The target was methanogenesis marker protein 7 from the Methanobacteriaceae, or possibly one domain of it. Its site was a largely helical surface, mixing hydrophobic and acidic side chains, beside lysine-rich strands and a loop.

Target sequence: MYRILHFSGGVHKFDLLAEHVDDVGGLLFQENHLHISRGNYFLSEEIQVILVVPPNEVSSVQGLAREIKGEIQEIEVKGPLKRNLHHLMDVHNVLCKNGGWMSLENILKSSESCQENMLESETDVVIFAELEELQKCIELMLSLELVEKRKIKGKKEYRSKI

The starting design, an 81-residue minibinder: SNMTREEIKKEFKKHMTKIYIKKGMDPKEAKKKVNKDADKMFKRLEKEDPEAIDDLEKKLKSGENVGKALIIFWFFYGPGN

Predicted complex (target, then binder):
């Protein structure tokens, strides 16, 4: 279960935190890109980011954030956004692990090993709903510039953006 | 036997409309959405990749997992992003 943290701090050594978050399979978002309301901050030069990290890496991320003189805390986000971020993380990891171009069907098949048989075992309505939710997730990731798309002979494919 | 292009479009629209209705969309809205979006999709494929439509015909004629194949086709080539 991915954990959601808020970081606030200066630019000094922030690249170390960003690199570590990436190394542990997490993602970093500018707060304004996720439309999260956190209250008032006086932040002319402070970095405000949301970190989504694996549960076993929360302590390492918090420790590094504090070492670089930042403030970090785990936050609760609204249910719809929380579900979207967890789904986004799963898709991100599938795309990064594959390294190449994938259709929505291939992404769905690869999200978890037990889901490889989903297209054979589920009803049409369930499969449509799963692909529809994945498409919405991809649209969010495109808007955040985490993925890029292509059309080859009309077929839509996606990969992780560097 | 071979389905005409129009028969292929008709069967595709019928199935996708049923899916949207089962998901809770108003039947009139579902039919309107699917007619519009499927017409755009098929018009594009006839120009850019007519072989995709030939492959769809083969899946329709096979009789196995037709519904799932149509859904996958919809997400490969259909509306969105």
């Amino acid at each position: 279960m991915y954990r959601i943290l808020h970081f606030s701090g200066g630019v000094h050594k922030f690249d170390l935190l960003a690199e570590h978050v990436d190394d542990v399979g997490g993602l970093l978002f500018q707060e304004n890109h996720l439309h999260i309301s956190r209250g008032n901050y006086f932040l002319s030069e402070e970095i405000q980011v949301i970190l989504v990290v694996p549960p076993n890496e929360v302590s390492s991320v918090q420790g590094l954030a504090r070492e670089i003189k930042g403030e970090i805390q785990e936050i609760e986000v609204k249910g719809p956004l929380k579900r979207n971020l967890h789904h986004l993380m799963d898709v991100h990891n599938v795309l990064c692990k594959n390294g190449g171009w994938m259709s929505l069907e291939n992404i769905l098949k690869s999200s978890e090993s037990c889901q490889e048989n989903m297209l054979e075992s589920e009803t049409d309505v369930v499969i449509f709903a799963e692909l529809e939710e994945l498409q919405k997730c991809i649209e969010l990731m495109l808007s955040l510039e985490l993925v890029e798309k292509r059309k080859i002979k009309g077929k839509k494919e996606y990969r992780s953006k560097i | 036997s071979n389905m005409t292009r129009e028969e292929i479009k008709k069967e595709f629209k019928k199935h996708m409309t049923k899916i949207y209705i089962k998901k809770g969309m108003d039947p009139k809205e579902a039919k309107k959405k699917v007619n519009k979006d499927a017409d755009k999709m098929f018009k594009r494929l006839e120009k850019e990749d007519p072989e995709a439509i030939d492959d769809l015909e083969k899946k329709l004629k096979s009789g196995e997992n037709v519904g799932k194949a149509l859904i996958i086709f919809w997400f490969f080539y259909g509306p969105g992003n």

All structures and outcomes here were computed, so they are predictions of binding rather than measurements.

At the start, the binder's first helix lay against the target's Asp124, Val125 and Phe128. Its fourth helix ran across the site, and its tail made backbone hydrogen bonds to the target's Lys156. Each mutant was made from, and compared with, the best design so far, called the working design. Edited positions always belong to the binder.

The first mutant had leucine in place of Phe75, and its predicted affinity fell sharply. From the fourth helix, the phenylalanine ring had touched the target's Leu104, Phe128, Leu131, Glu132 and Gln135. With leucine, no reliable bound arrangement emerged. Leucine is also hydrophobic, but it is smaller and lacks a flat aromatic face, so it probably could not span this patch. The edit was dropped.

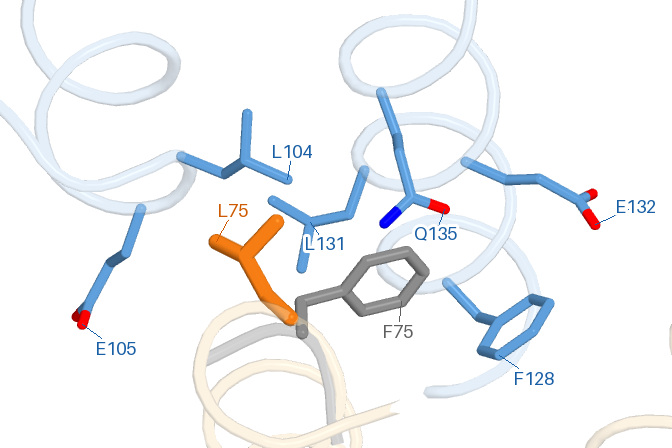
Leucine in place of Phe75, laid onto the earlier pose near the target's Leu104, Phe128 and Leu131, with the old side chain gray, the new one orange and target residues blue. Each close-up shows one of several predicted models, with close polar atoms joined by dashes; a bond that most other predictions lack is treated as absent in the text.

The second mutant combined phenylalanine in place of Leu70 with lysine in place of Ile72, both in the fourth helix, and came out ahead in the prediction. Position 70 made no lasting contact with the target in either form. Ile72 had rested against the target's Glu105, whereas the lysine only grazed Leu131. Elsewhere, the binder's Glu48 and Lys59 formed salt bridges with the target's Lys151 and Glu105, and its Trp74 met Phe128, although its Lys68 lost two hydrogen bonds to the target's backbone. The gain may have come from this resettling, but the comparison could not separate the edits. Both were carried into the working design.

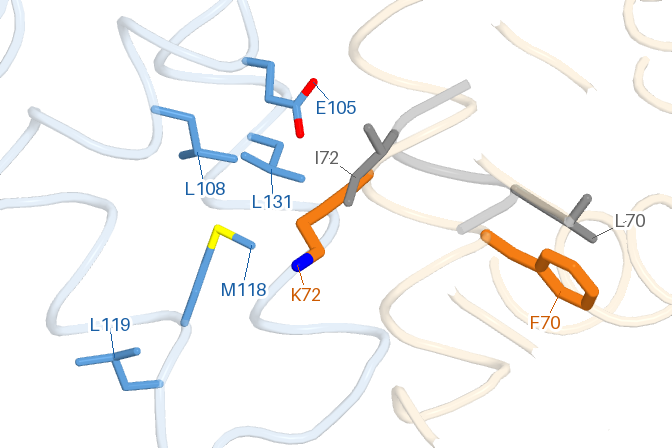
Phenylalanine in place of Leu70 and lysine in place of Ile72, with the target's Glu105, Leu119 and Leu131.

With isoleucine in place of Glu48 and leucine in place of Phe75, the third mutant ranked far worse. Glu48, in the second helix, had paired with the target's Lys151, and Phe75 had lain against its Leu104, Leu131, Leu134 and Gln135. The mutant could not be placed on the target with confidence and was discarded. Leucine at 75 had been very costly alone, so the effect of removing the salt bridge remained unknown.

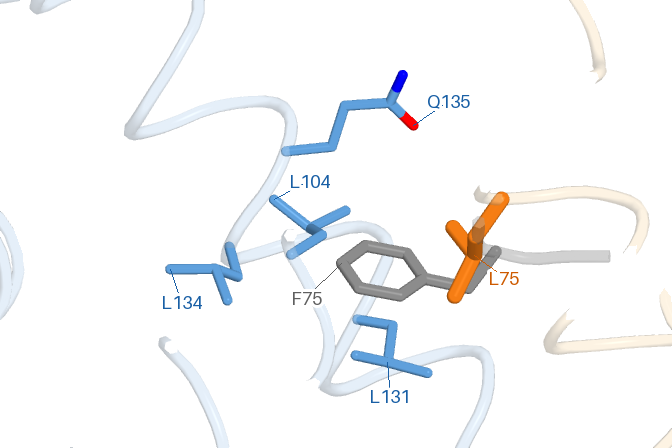
Leucine in place of Phe75, with the target's Leu104, Leu131, Leu134 and Gln135.

The fourth mutant, with isoleucine in place of Lys72, was predicted to bind worse. Isoleucine again leaned on the target's Glu105, and the binder's Phe75 and Phe76 gained contacts, but the salt bridges from its Glu48 and Lys59 disappeared. Because Phe70 stayed, this isolated a benefit of lysine in this background, perhaps through a fit that allowed those charge pairs. Lysine was retained.

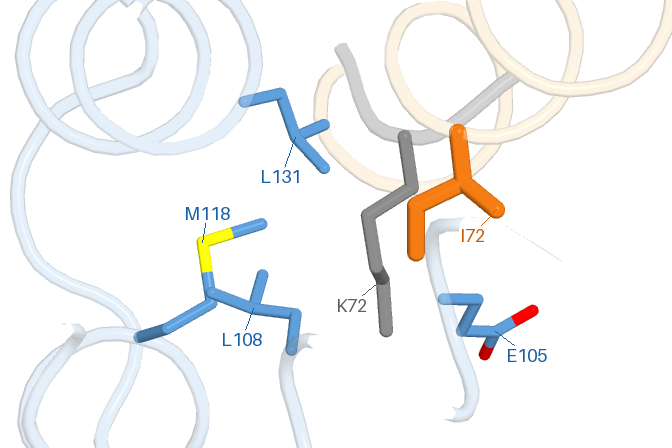
Isoleucine in place of Lys72, with the target's Glu105, Leu108, Met118 and Leu131.

Lysine in place of His15 and phenylalanine in place of Gly80 left the fifth mutant about level in the prediction. In the first helix, a hydrogen bond to the target's Asp124 became a salt bridge. In the tail, the new ring lay against the target's Gln135, which glycine had only brushed. Contacts with exposed polar groups must displace water, which may explain the lack of net gain. Neither edit was kept.

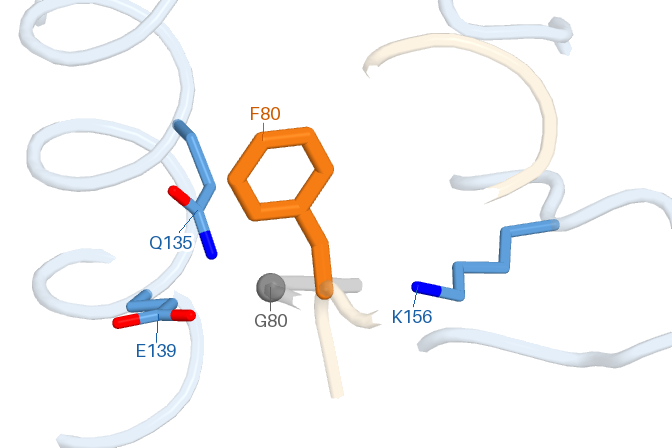
Phenylalanine in place of Gly80, with the target's Gln135, Glu139 and Lys156.

The sixth mutant carried lysine in place of Asp49 and aspartate in place of Glu51, and it came out behind in the prediction. Loop residue Asp49 had been in slight contact with the target's Lys153 and Lys155, and its replacement only skimmed Lys155. Position 51, in the third helix, had no stable partner before or after. The bridge from the binder's Glu48 to the target's Lys151 was also lost. Positive charge facing these lysines was a plausible cause, though not tested alone, and the pair was set aside.

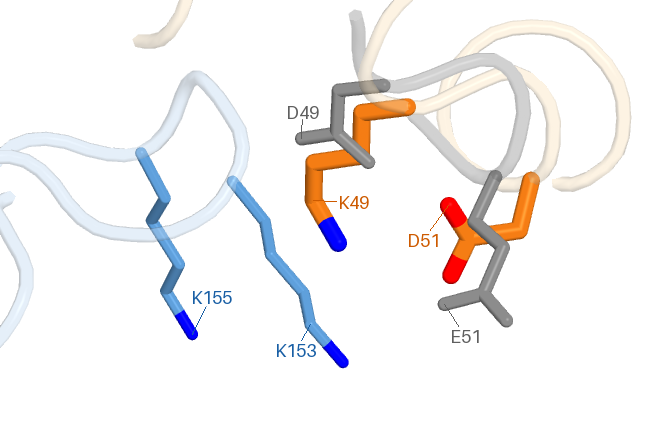
Lysine in place of Asp49 and aspartate in place of Glu51, with the target's Lys153 and Lys155.

Predicted affinity rose in the seventh mutant, which had asparagine in place of Phe76. The ring, late in the fourth helix, had pressed on the target's Leu104, Glu105 and Leu108. Asparagine instead lay against the target's Lys155 and made a backbone-to-backbone hydrogen bond with Lys156. The binder's Asp49 and Lys68 gained hydrogen bonds to the target's backbone at Gly154 and Glu122, while the Glu48 and Lys59 bridges and the Trp74 contact were lost. A smaller polar residue may have let the binder settle more comfortably against the strand and loop. This became the working design, in which the binder's Lys72 paired with the target's Glu105 and Glu120.

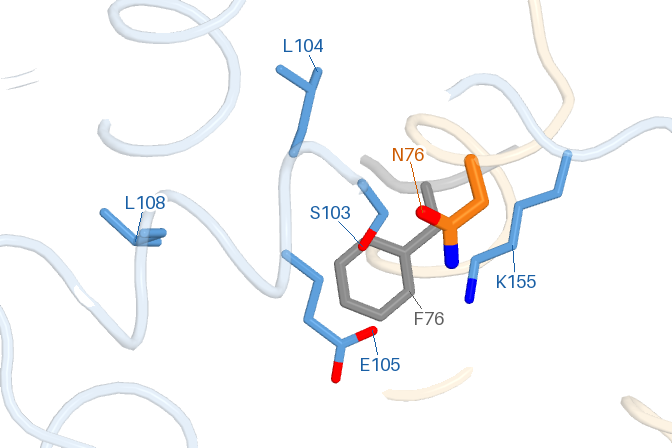
Asparagine in place of Phe76, with the target's Leu104, Glu105, Leu108 and Lys155.

The eighth mutant, with leucine in place of Arg44 and isoleucine in place of Lys72, ranked about the same. Leucine removed a second-helix positive charge from beside the target's Lys151. Isoleucine still touched the target's Glu105 but gave up both salt bridges, while the binder's Asn76 gained a hydrogen bond to Glu105. Gains and losses may have cancelled, or all may have been small. The working design stood.

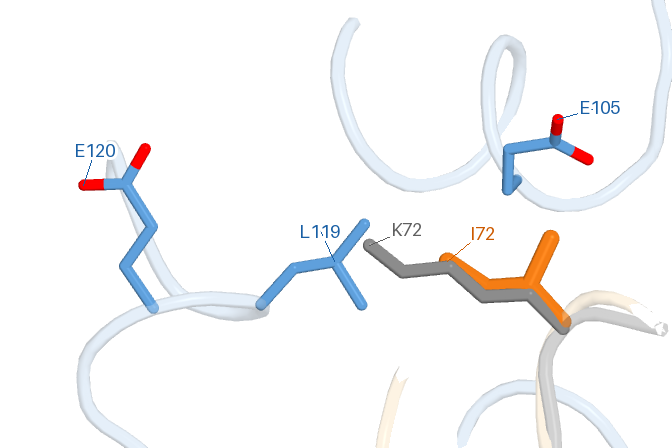
Isoleucine in place of Lys72, with the target's Glu105, Leu119 and Glu120.

The prediction hardly moved for the ninth mutant, with glutamate in place of Lys31 and isoleucine in place of Lys72. Position 31, in the second helix, engaged the target with neither charge. The two bridges at 72 were lost again, while the binder's Lys68 gained a hydrogen bond to the backbone of the target's Leu119, possibly compensating. The edits were not adopted.

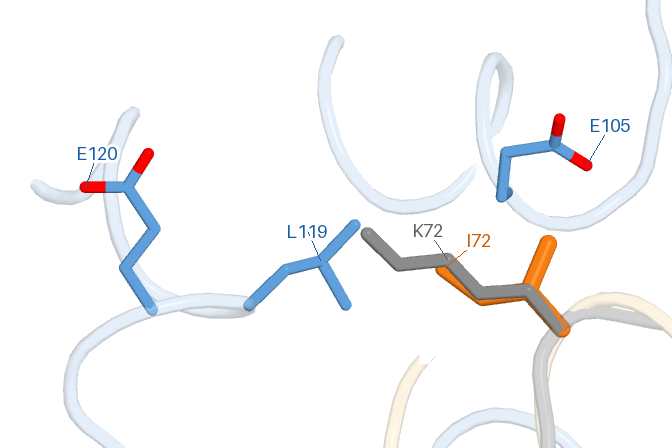
Isoleucine in place of Lys72, near the target's Glu105, Leu119 and Glu120.

Aspartate in place of Asn35, in the tenth mutant, left predicted affinity essentially unchanged. Neither side chain at this second-helix position reached the target consistently, so the added charge presumably had little to act on. Asparagine stayed.

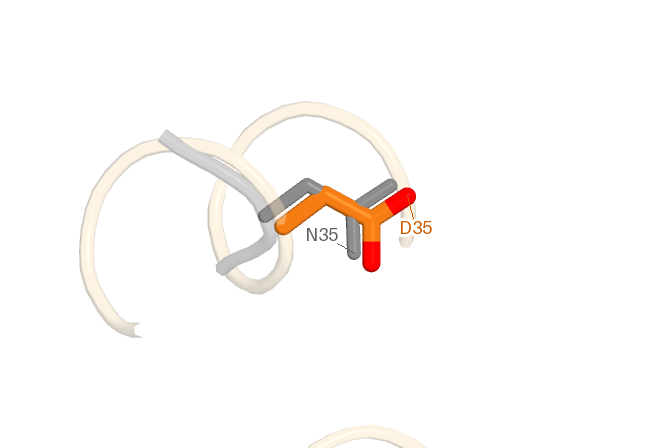
Aspartate in place of Asn35, with no target residue close enough to be drawn.

The eleventh mutant paired leucine in place of Lys61 with isoleucine in place of Lys72 and ranked alongside the working design. Position 61, in the third helix, had no regular target contact either way. As the bridges at 72 vanished, the binder's Asn76 again bonded to the target's Glu105. Neither edit went forward.

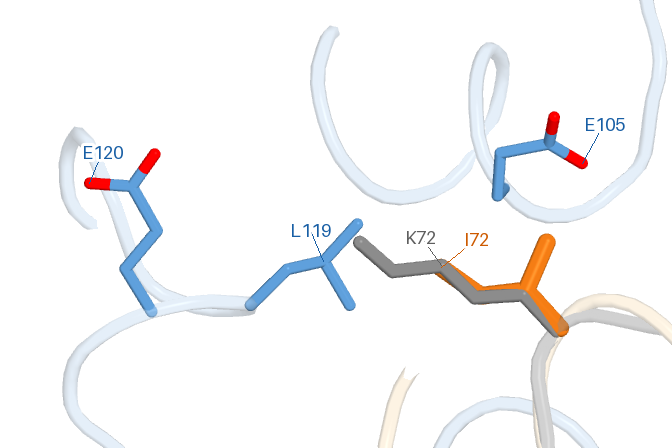
Isoleucine in place of Lys72, beside the target's Glu105, Leu119 and Glu120.

The twelfth mutant, with glutamate in place of Ile71, was predicted to bind far worse. This fourth-helix isoleucine had sat against the target's Asp124 and Phe128. Glutamate touched Val126, Ile127 and Phe128 and hydrogen-bonded to the backbone of the latter two, but the binder's His15 and Asp49 lost their holds on the target's Asp124 and Gly154. Burying a carboxylate among hydrophobic groups, near an aspartate, probably cost more than the new bonds returned. Isoleucine was kept.

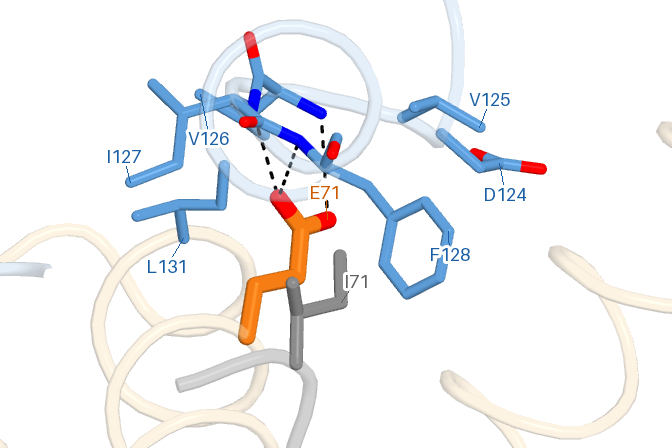
Glutamate in place of Ile71, with the target's Asp124, Val126, Ile127 and Phe128.

With aspartate in place of Asn35 and isoleucine in place of Lys72, the thirteenth mutant was neither ahead nor behind in the prediction. Position 35 again lacked a partner, the bridges at 72 were lost, and the binder's Lys68 gained contact and a backbone hydrogen bond with the target's Leu119. Since Asp35 alone had been neutral, lysine at 72 appeared to matter little once Asn76 was present. The working design was left as it was.

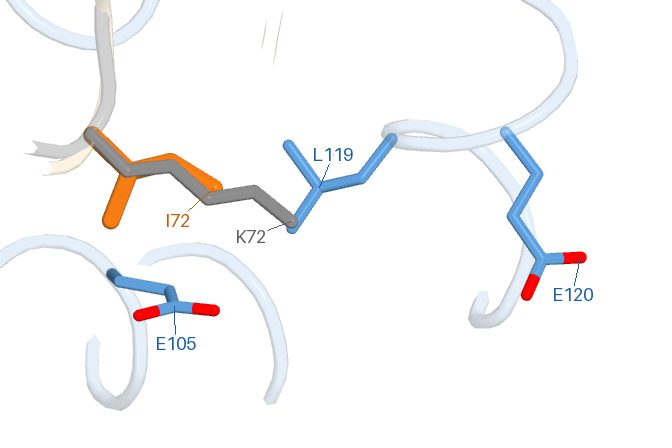
Isoleucine in place of Lys72, shown with the target's Glu105, Leu119 and Glu120.

Glutamine in place of Asn81 gave the fourteenth mutant much the same predicted affinity. This terminal asparagine had touched the target's Glu139 and Leu142 and bonded through its backbone to Tyr158. The longer amide reached the target's Lys149, and the backbone bond moved to Glu139. This looked like an even trade at a flexible chain end, and it was not kept.

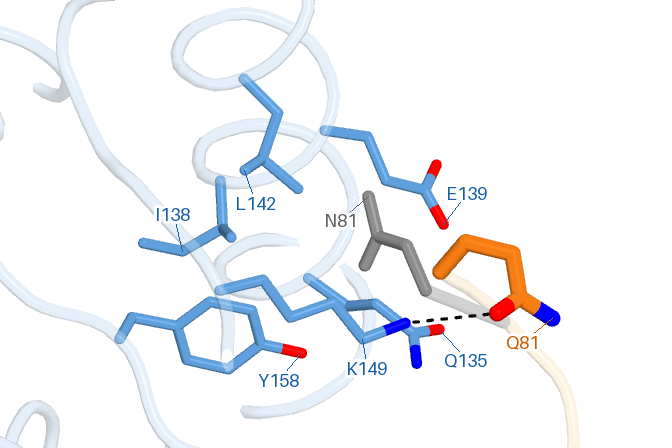
Glutamine in place of Asn81, with the target's Glu139, Leu142, Lys149 and Tyr158.

The fifteenth mutant had phenylalanine in place of Trp74 and glutamate in place of Phe75, and it fell far behind in the prediction. Trp74 had only grazed the target's Phe128, whereas Phe75 had covered the patch formed by Leu104, Phe128 and Leu131. No dependable complex was modelled, and the pair was dropped. Replacing the ring at 75 with a negative charge near the target's Glu132 was the likelier cause, although the edits were not separated.

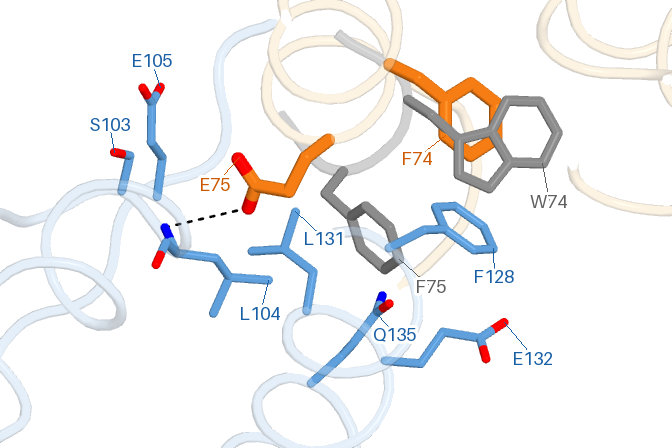
Phenylalanine in place of Trp74 and glutamate in place of Phe75, with the target's Leu104, Phe128, Leu131 and Glu132.

Serine in place of Glu51 made no clear difference to the sixteenth mutant's rank. In this working design, the glutamate had formed a salt bridge with the target's Lys153, which serine scarcely reached. That charge pair was perhaps too exposed to contribute much. The edit was not taken up.

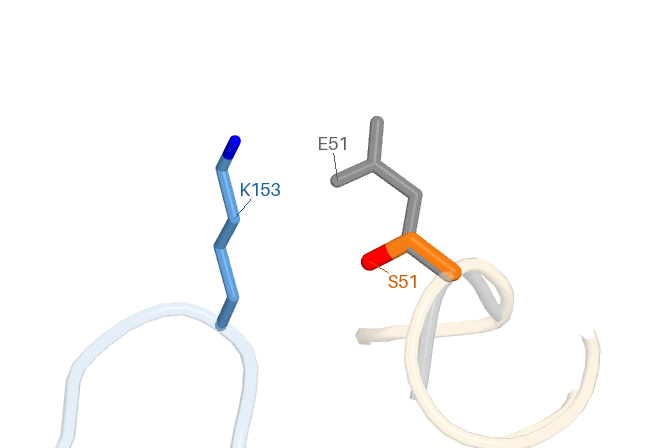
Serine in place of Glu51, with the target's Lys153.

The best design overall was the seventh mutant, carrying Phe70, Lys72 and Asn76. It ranked far better than the start, and its interface was predicted with confidence.

Final sequence: SNMTREEIKKEFKKHMTKIYIKKGMDPKEAKKKVNKDADKMFKRLEKEDPEAIDDLEKKLKSGENVGKAFIKFWFNYGPGN

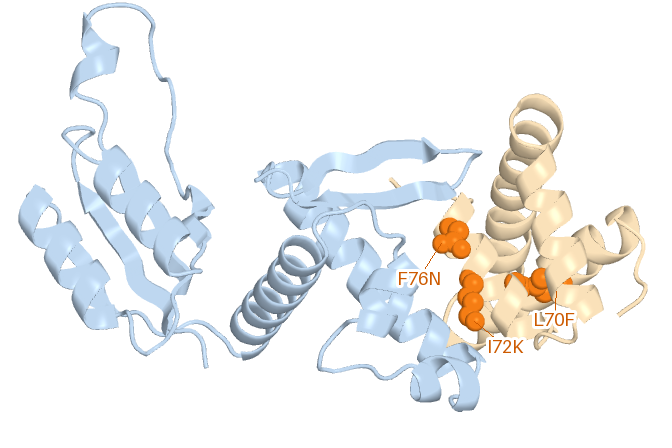
The final complex, with the target pale blue, the binder pale orange and the side chains that differ from the start as orange spheres.

The predictions favored a hydrophobic centre with polar edges. The binder's Phe75 and Ile71 carried that centre, an aromatic ring over the target's Leu104, Phe128 and Leu131 and a nonpolar side chain beside Phe128. The binder's Met16, Ile19 and Tyr20 also gathered around Phe128 but were never varied. At 76, small polar asparagine was preferred to phenylalanine, with its backbone bonded to the target's Lys156. Lysine at 72 helped alongside Phe76 but seemed dispensable alongside Asn76, and the peripheral positions 51 and 81 tolerated the polar substitutions tried alone. The predictions argued against giving up the ring at 75, against an acid at 71 and, more tentatively, against positive charge at 49, facing the target's lysine-rich loop.